Researcher: The target is a Myb/SANT-like DNA-binding domain-containing protein from Gammaproteobacteria.

Target sequence: MEKKELERLEKHIADVIRQSGIKPLRESLNKTIFLLSFGGLKSMQKVFDEAFDEITEARKYRSWQRITDCLNENTPYNLTLLTVKTMYKRSKKKRGNNQTE

Starting minibinder: SNMAKAKMLRNALKAALSFVLKYQKKLEKEKKKAKDTKEIDRKLADLAKIEQEAKDAISDPKLSVQDLADALLEVKAKIRAAVN

Co-folded model of the target and the binder:
Amino acid sequence: MEKKELERLEKHIADVIRQSGIKPLRESLNKTIFLLSFGGLKSMQKVFDEAFDEITEARKYRSWQRITDCLNENTPYNLTLLTVKTMYKRSKKKRGNNQTE
Amino acid sequence: SNMAKAKMLRNALKAALSFVLKYQKKLEKEKKKAKDTKEIDRKLADLAKIEQEAKDAISDPKLSVQDLADALLEVKAKIRAAVN
């Protein structure tokens, strides 16, 4: 009973997401997730440096907590909110002052 | 329009909340008859968290349409995990 009802709910949600045209956060962080998952010997800071533009774009519409949760759900890491924000700040500083637009 | 998208996403969250409330009620009935309630209690605890998350997303006017879509997908995944 609940299994069939859940399947109907899940289909409805999928249809609503498709109709909205909104790109899910998981898709918006594809490069970051790939580099964290398969980046070999890259440090975490290097991953954030390489994915800086993608993370910047995602942050425009999502909180740091949502970004952190998405990374933890889709990679082997268990990042803290503080770690994510710190790595991003360091990446931003390396780009020299606010290439913001 | 972002207002229309937000309404559509909140309505889907309300549908998910309705499912959660219905399933909680079913589990509470099963709990009254159960000898060992450990699995039911775990599911009820998970569903309580999902219920609050859905309610918070529905009622928060500051969430963007992207935040609402992400919340909806997260609630969907958590419901599936709780049911399994």
């Amino acid at each position: 009973m609940e299994k069939k009802e859940l399947e109907r709910l899940e289909k409805h949600i999928a249809d609503v997401i498709r109709q909205s045209g909104i790109k899910p956060l998981r898709e918006s962080l594809n490069k970051t997730i790939f580099l964290l998952s398969f980046g070999g010997l890259k440090s975490m800071q290097k991953v954030f440096d390489e994915a800086f533009d993608e993370i910047t774009e995602a942050r425009k519409y999502r909180s740091w907590q949502r970004i952190t949760d998405c990374l933890n759900e889709n990679t082997p890491y268990n990042l803290t909110l503080l770690t994510v924000k710190t790595m991003y700040k360091r990446s931003k500083k390396k780009r020299g002052n606010n290439q913001t637009e | 329009s972002n207002m229309a998208k937000a309404k559509m996403l909140r309505n889907a969250l309300k549908a998910a909340l309705s499912f959660v409330l219905k399933y909680q009620k079913k589990l509470e009935k099963e709990k009254k008859k159960a000898k060992d309630t450990k699995e039911i209690d775990r599911k009820l605890a998970d569903l309580a968290k999902i219920e609050q998350e859905a309610k918070d997303a529905i009622s928060d006017p500051k969430l963007s349409v992207q935040d609402l879509a992400d919340a909806l997908l997260e609630v969907k995944a958590k419901i599936r995990a709780a049911v399994n």

Modeller: Every structure and outcome here is a computed prediction, not a laboratory measurement.

Researcher: Binder Leu72, in helix 3, rests against the target's Ile13 and Ile17. Is L72I harmful or helpful?

Modeller: Neither, by the prediction. Isoleucine keeps target Ile13 but loses Ile17, so that contact seems dispensable from this position. The starting design remains the parent.

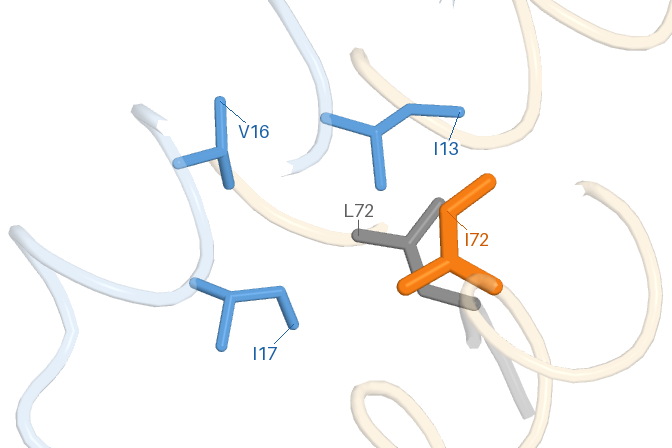
L72I beside target Ile13, Val16 and Ile17, with the old side chain gray, the new one orange and target residues blue. Throughout, dashed lines are the polar contacts of just the one model drawn; the discussion ignores those that don't recur across predictions.

Researcher: Binder Ile79, further along helix 3, touches target Leu6. Tell me whether I79F affects binding.

Modeller: It isn't predicted to. The ring reaches target Met1 and Leu9 as well as Leu6, but binder Phe19 loses Leu6, which may cancel the gain.

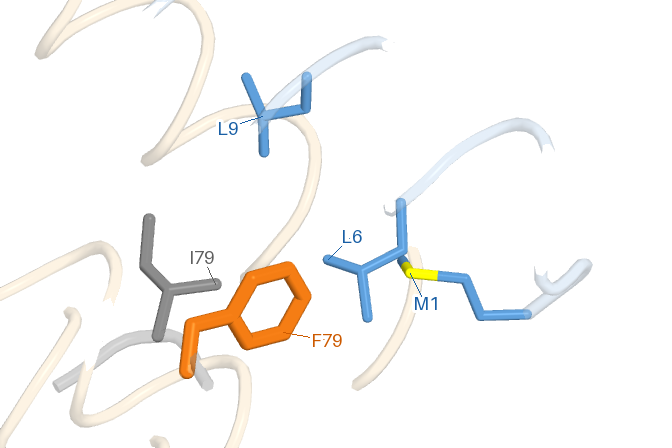
I79F with target Met1, Leu6 and Leu9.

Researcher: Binder Leu9, in helix 1, only grazes target Val16, Ile17 and Ile22. If I order the L9I mutant, should it bind better or worse than the parent?

Modeller: Expect about the same. Isoleucine sits just as loosely, brushing target Val16, Ser20 and Ile22.

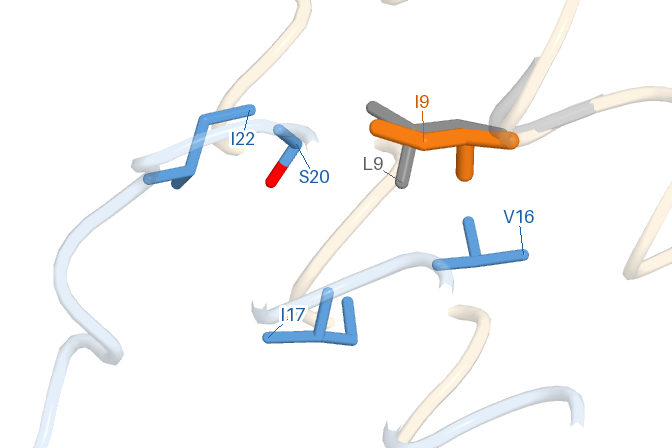
L9I with target Val16, Ile17, Ser20 and Ile22.

Researcher: Binder Asn2, at the start of helix 1, makes no lasting contact with the target. Give me a call on N2M: keep, cut or indifferent?

Modeller: Indifferent; predicted binding is flat. Methionine finds no steady partner either.

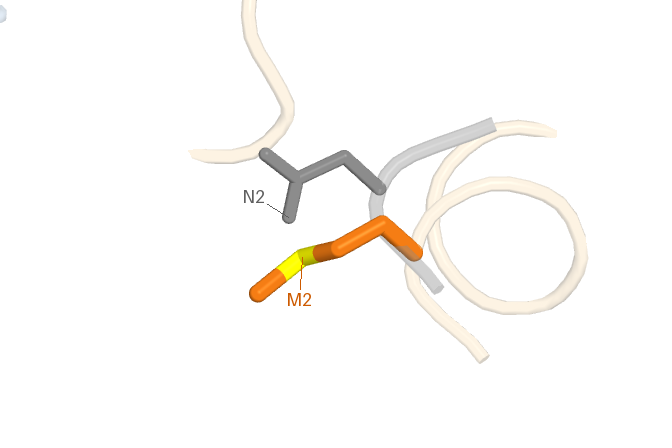
N2M, with no target residue near enough to draw.

Researcher: Binder Ala12, in helix 1, lies against target Val16. Is complex formation favoured or disfavoured by A12V?

Modeller: Neither, in the model. Valine adds target His12 and Ile13, while binder Met8 loses target Gln19 and binder Leu72 loses target Ile17. The extra bulk seems merely to redistribute the packing.

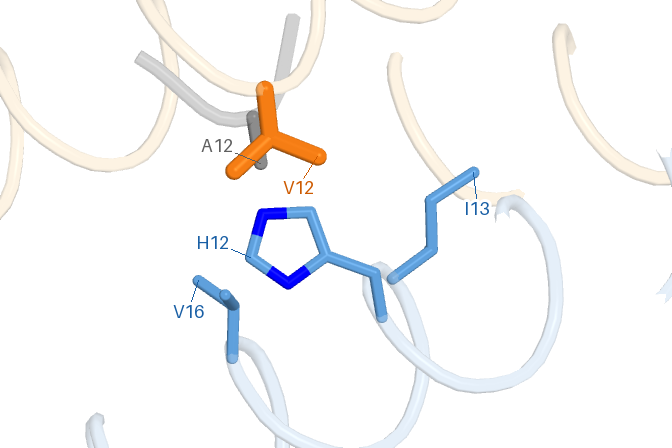
A12V with target His12, Ile13 and Val16.

Researcher: Binder Lys76, in helix 3, leans on target Glu10 and Ile13. Tell me if K76R compromises binding.

Modeller: No, predicted binding is intact. Arginine meets the same residues, and either long, positive side chain seems to suit this mix of acidic and hydrophobic surface. The parent is still the starting design.

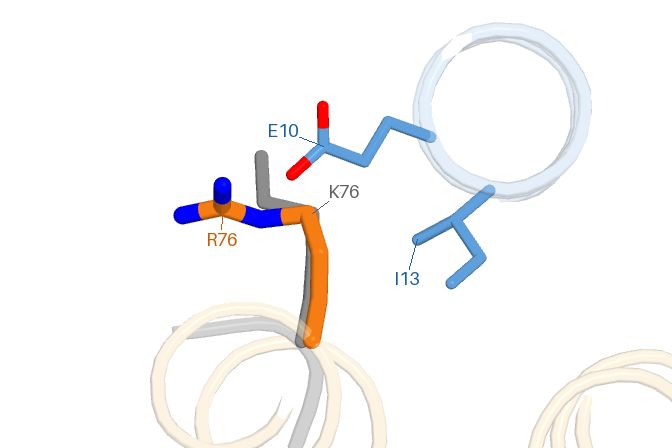
K76R with target Glu10 and Ile13.

Researcher: Back to binder Leu72, against target Ile13 and Ile17. Is L72N harmful or helpful?

Modeller: Helpful, the prediction says, and this mutant becomes the parent. Asparagine keeps both isoleucines. Binder Leu9 gains target Ile17 and Ser20, binder Leu73 trades target Ile17 for Arg26, and binder Met8 loses target Ser20. Polarity is no obvious advantage here, but a side chain smaller than leucine or isoleucine may let the helices settle differently.

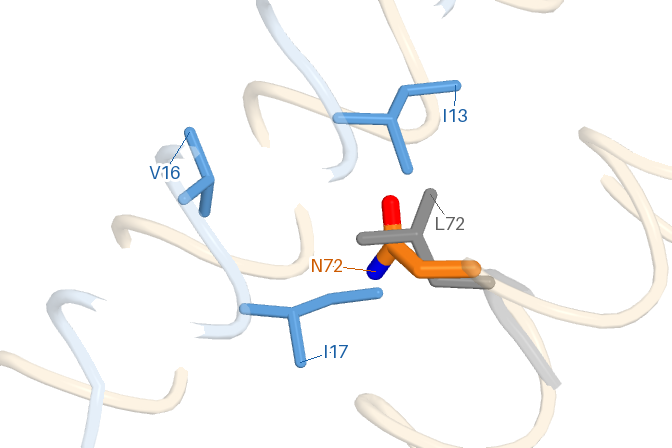
L72N with target Ile13, Val16 and Ile17.

Researcher: Binder Asp70, in helix 3, touches target Leu25, hydrogen-bonds to its backbone and forms salt bridges with target Arg62 and Arg66. Does D70I affect binding?

Modeller: It seems to: predicted binding weakens, so Asp70 stays. Isoleucine lies against target Lys60 and Tyr61 instead, and the helix 1 contacts shift. A hydrocarbon side chain can neither accept the hydrogen bond nor pair with arginines, which probably explains the drop.

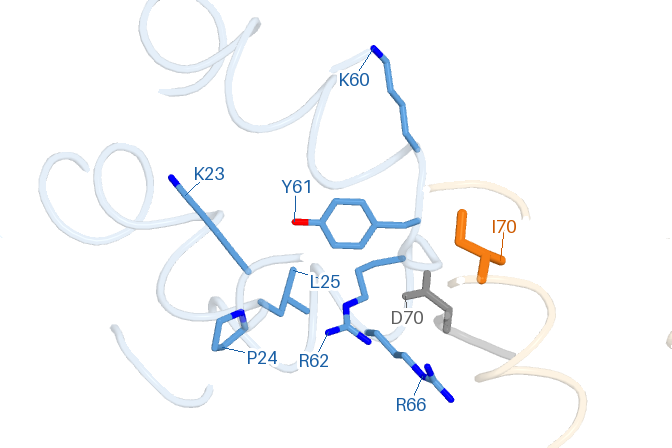
D70I with nearby target residues including Leu25, Lys60, Tyr61, Arg62 and Arg66.

Researcher: Binder Met8, in helix 1, covers target Val16 and Gln19. Would the M8N mutant bind better or worse than the parent?

Modeller: About the same, as modelled, so the parent stands. Asparagine only skims target Val16. Binder Leu9 moves from target Ser20 to Val16, perhaps compensating, while binder Lys5 loses target Ile22.

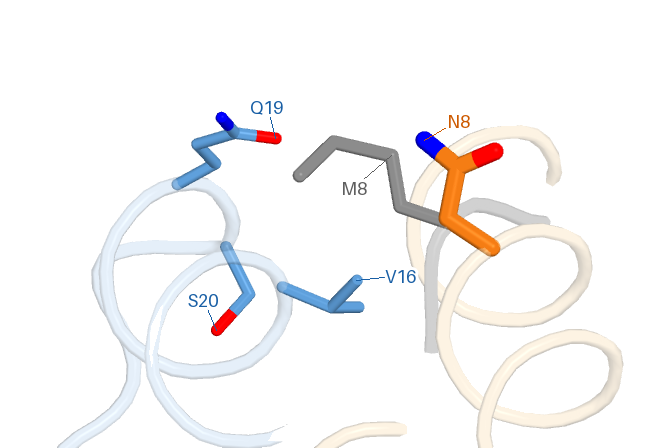
M8N with target Val16, Gln19 and Ser20.

Researcher: Binder Ala16, in helix 1, touches target Leu9. What's your call on A16Y?

Modeller: Cut; predicted binding worsens sharply. The mutant has no reliable docked position, so I can't describe its contacts. Tyrosine is probably too large for the space where alanine faces the target helix.

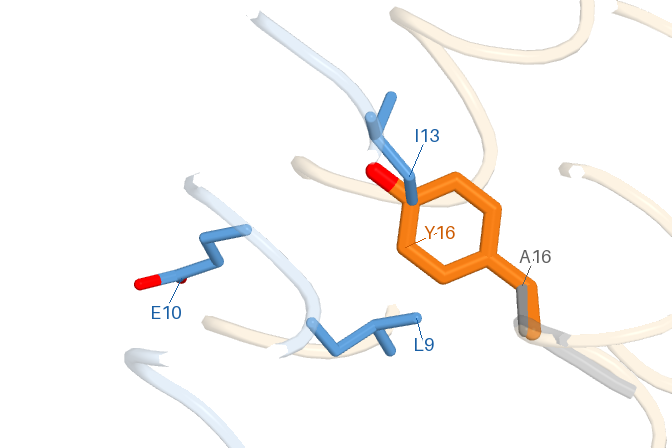
A16Y laid onto the parent's pose, with target Leu9, Glu10 and Ile13.

Researcher: Binder Ala12 still sits against target Val16. Does A12G favour or disfavour the complex?

Modeller: It favours it in the prediction, and joins L72N in the parent. Glycine itself makes only glancing contact with target Ile13 and Val16. Binder Met8 moves from target Val16 to Ser20, and binder Ile79 gains target Leu9. Meanwhile binder Lys5 loses its hydrogen bond to the target's Ser20 backbone, and binder Leu9 loses target Ile17. Removing the methyl may allow better seating, although valine was tolerated in the earlier parent, so simple crowding doesn't explain it.

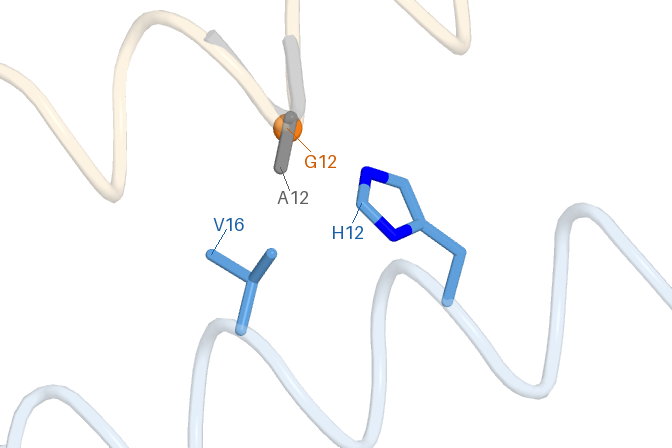
A12G with target His12 and Val16.

Researcher: Binder Gln66, in helix 3, contacts target Tyr61 and Arg62. Does Q66H compromise binding?

Modeller: It doesn't; it strengthens predicted binding and joins L72N and A12G in the parent. Histidine keeps both partners and adds target Ile22. Its flat, polar ring plausibly suits a site combining aromatic, charged and aliphatic side chains.

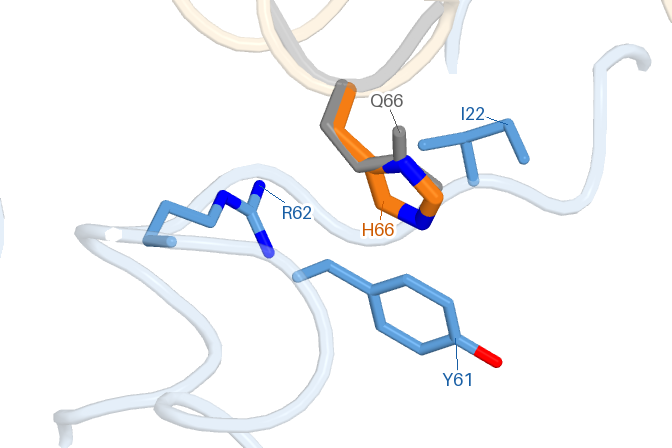
Q66H with target Ile22, Tyr61 and Arg62.

Researcher: Binder Asp70 still holds the target's Leu25 backbone, Arg62 and Arg66. Is D70F harmful or helpful?

Modeller: Very harmful, by the prediction, so it isn't kept. The ring lies against target Tyr61 and Arg62, but the hydrogen bond and salt bridges disappear, and binder Lys5 and Val65 both lose target Ile22. As with isoleucine, hydrophobic contact appears unable to replace the carboxylate.

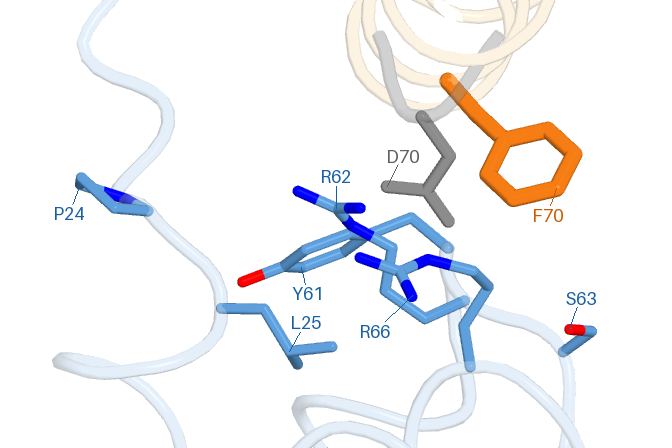
D70F with nearby target residues including Leu25, Tyr61, Arg62 and Arg66.

Researcher: Binder Tyr23, in helix 1, rests on target Glu2. Tell me whether Y23D affects binding.

Modeller: It doesn't appear to in the model. Aspartate has no steady target contact, and binder Val83 loses target Leu6, suggesting that this edge of the interface is forgiving.

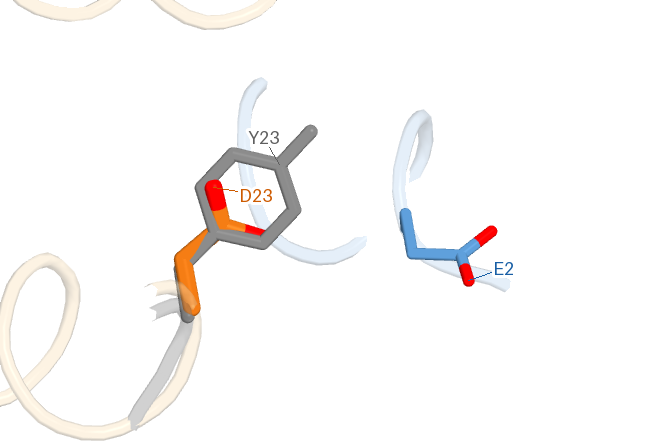
Y23D with target Glu2.

Researcher: Binder Arg80, in helix 3, touches target Leu6 and forms a salt bridge with target Glu10. If I order R80K, is it better or worse than the parent?

Modeller: Neither; predicted binding is similar, and the parent is unchanged. The shorter lysine hardly reaches either residue, so this salt bridge seems less important than the interactions of binder Asp70.

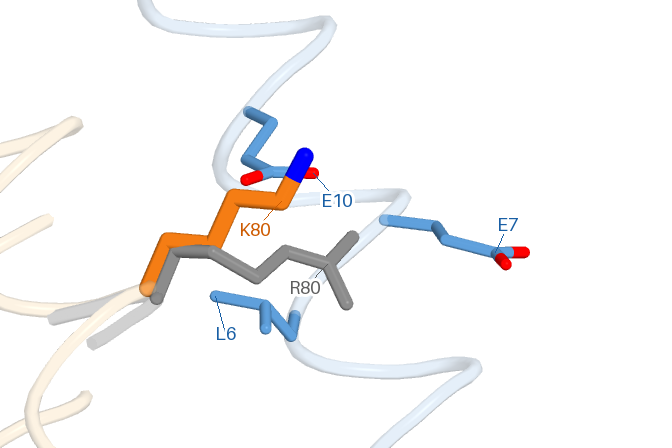
R80K with target Leu6, Glu7 and Glu10.

Researcher: Binder Ala69, in helix 3, sits against target Ile22. Keep, cut or indifferent on A69I?

Modeller: Cut; predicted binding falls steeply. Isoleucine touches target Ile17 and Pro24 as well as Ile22, but binder Lys5 loses target Ile22, and binder Met8 and Leu9 shift from target Ser20 to Val16. The bulk probably wedges the binder out of its preferred seat.

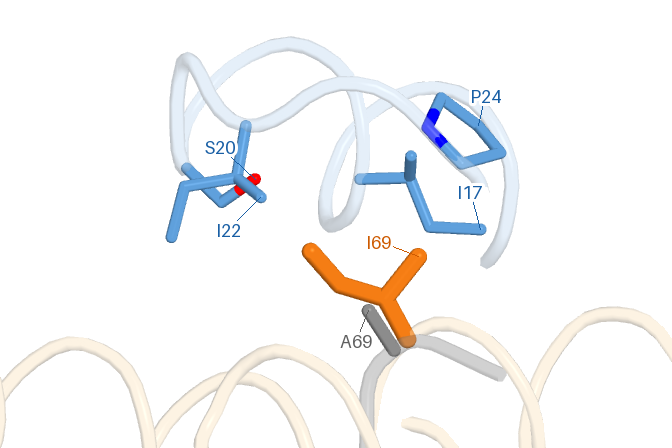
A69I with target Ile17, Ser20, Ile22 and Pro24.

Researcher: In the current parent, binder Leu9 touches target Ser20. Is complex formation favoured or disfavoured by L9I now?

Modeller: Disfavoured, the model says, so leucine stays. Isoleucine adds target Val16 and Ile17, but binder Met8 leaves target Gln19 and Ser20 for Val16, and binder Lys5 loses target Ile22 while regaining its backbone hydrogen bond. This mutation was neutral in the starting design, so the altered fit may leave less room for branching near the backbone.

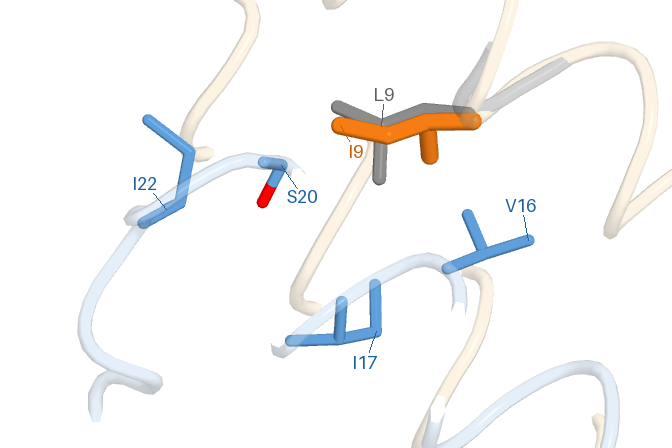
L9I in the current parent, with target Val16, Ile17, Ser20 and Ile22.

Researcher: Which design is best overall?

Modeller: The one carrying L72N, A12G and Q66H. It is predicted to bind far better than the starting design, with a confidently modelled interface.

Final sequence: SNMAKAKMLRNGLKAALSFVLKYQKKLEKEKKKAKDTKEIDRKLADLAKIEQEAKDAISDPKLSVHDLADANLEVKAKIRAAVN

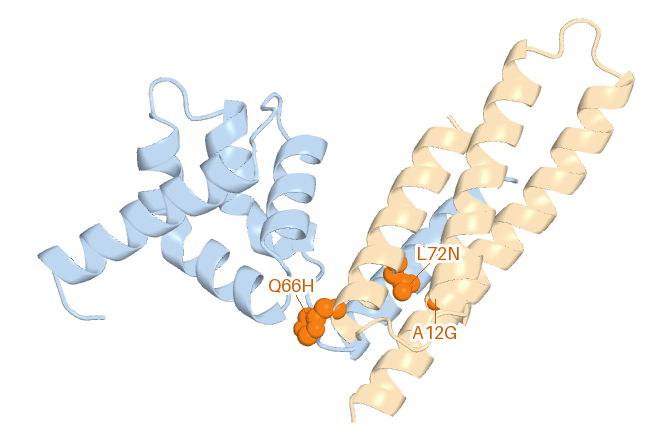
The final complex, with the target pale blue, the binder pale orange and side chains that differ from the start as orange spheres.

Researcher: What does this target want from a binder?

Modeller: The predictions favour helices 1 and 3 lying along the target's hydrophobic stripe of Leu6, Leu9, Ile13 and Ile17 and its Ile22 loop. Binder Phe19, Val65 and Leu73 supply hydrophobic contact, though none was varied. The clearest polar anchor is binder Asp70, whose carboxylate meets the target's Leu25 backbone, Arg62 and Arg66. Nearby, a histidine ring at binder position 66 suits target Ile22 and Tyr61.

Small residues are favoured at the close approaches: binder Gly12, Ala16, Ala69 and Asn72. Binder positions 2, 8, 23, 76, 79 and 80 tolerated the mutations tried. The predictions argue against bulk at binder positions 16 and 69, hydrophobic replacements for Asp70, and isoleucine at position 9 in the final design. Extra contacts alone are a poor guide, because they often come at the expense of a neighbour's fit.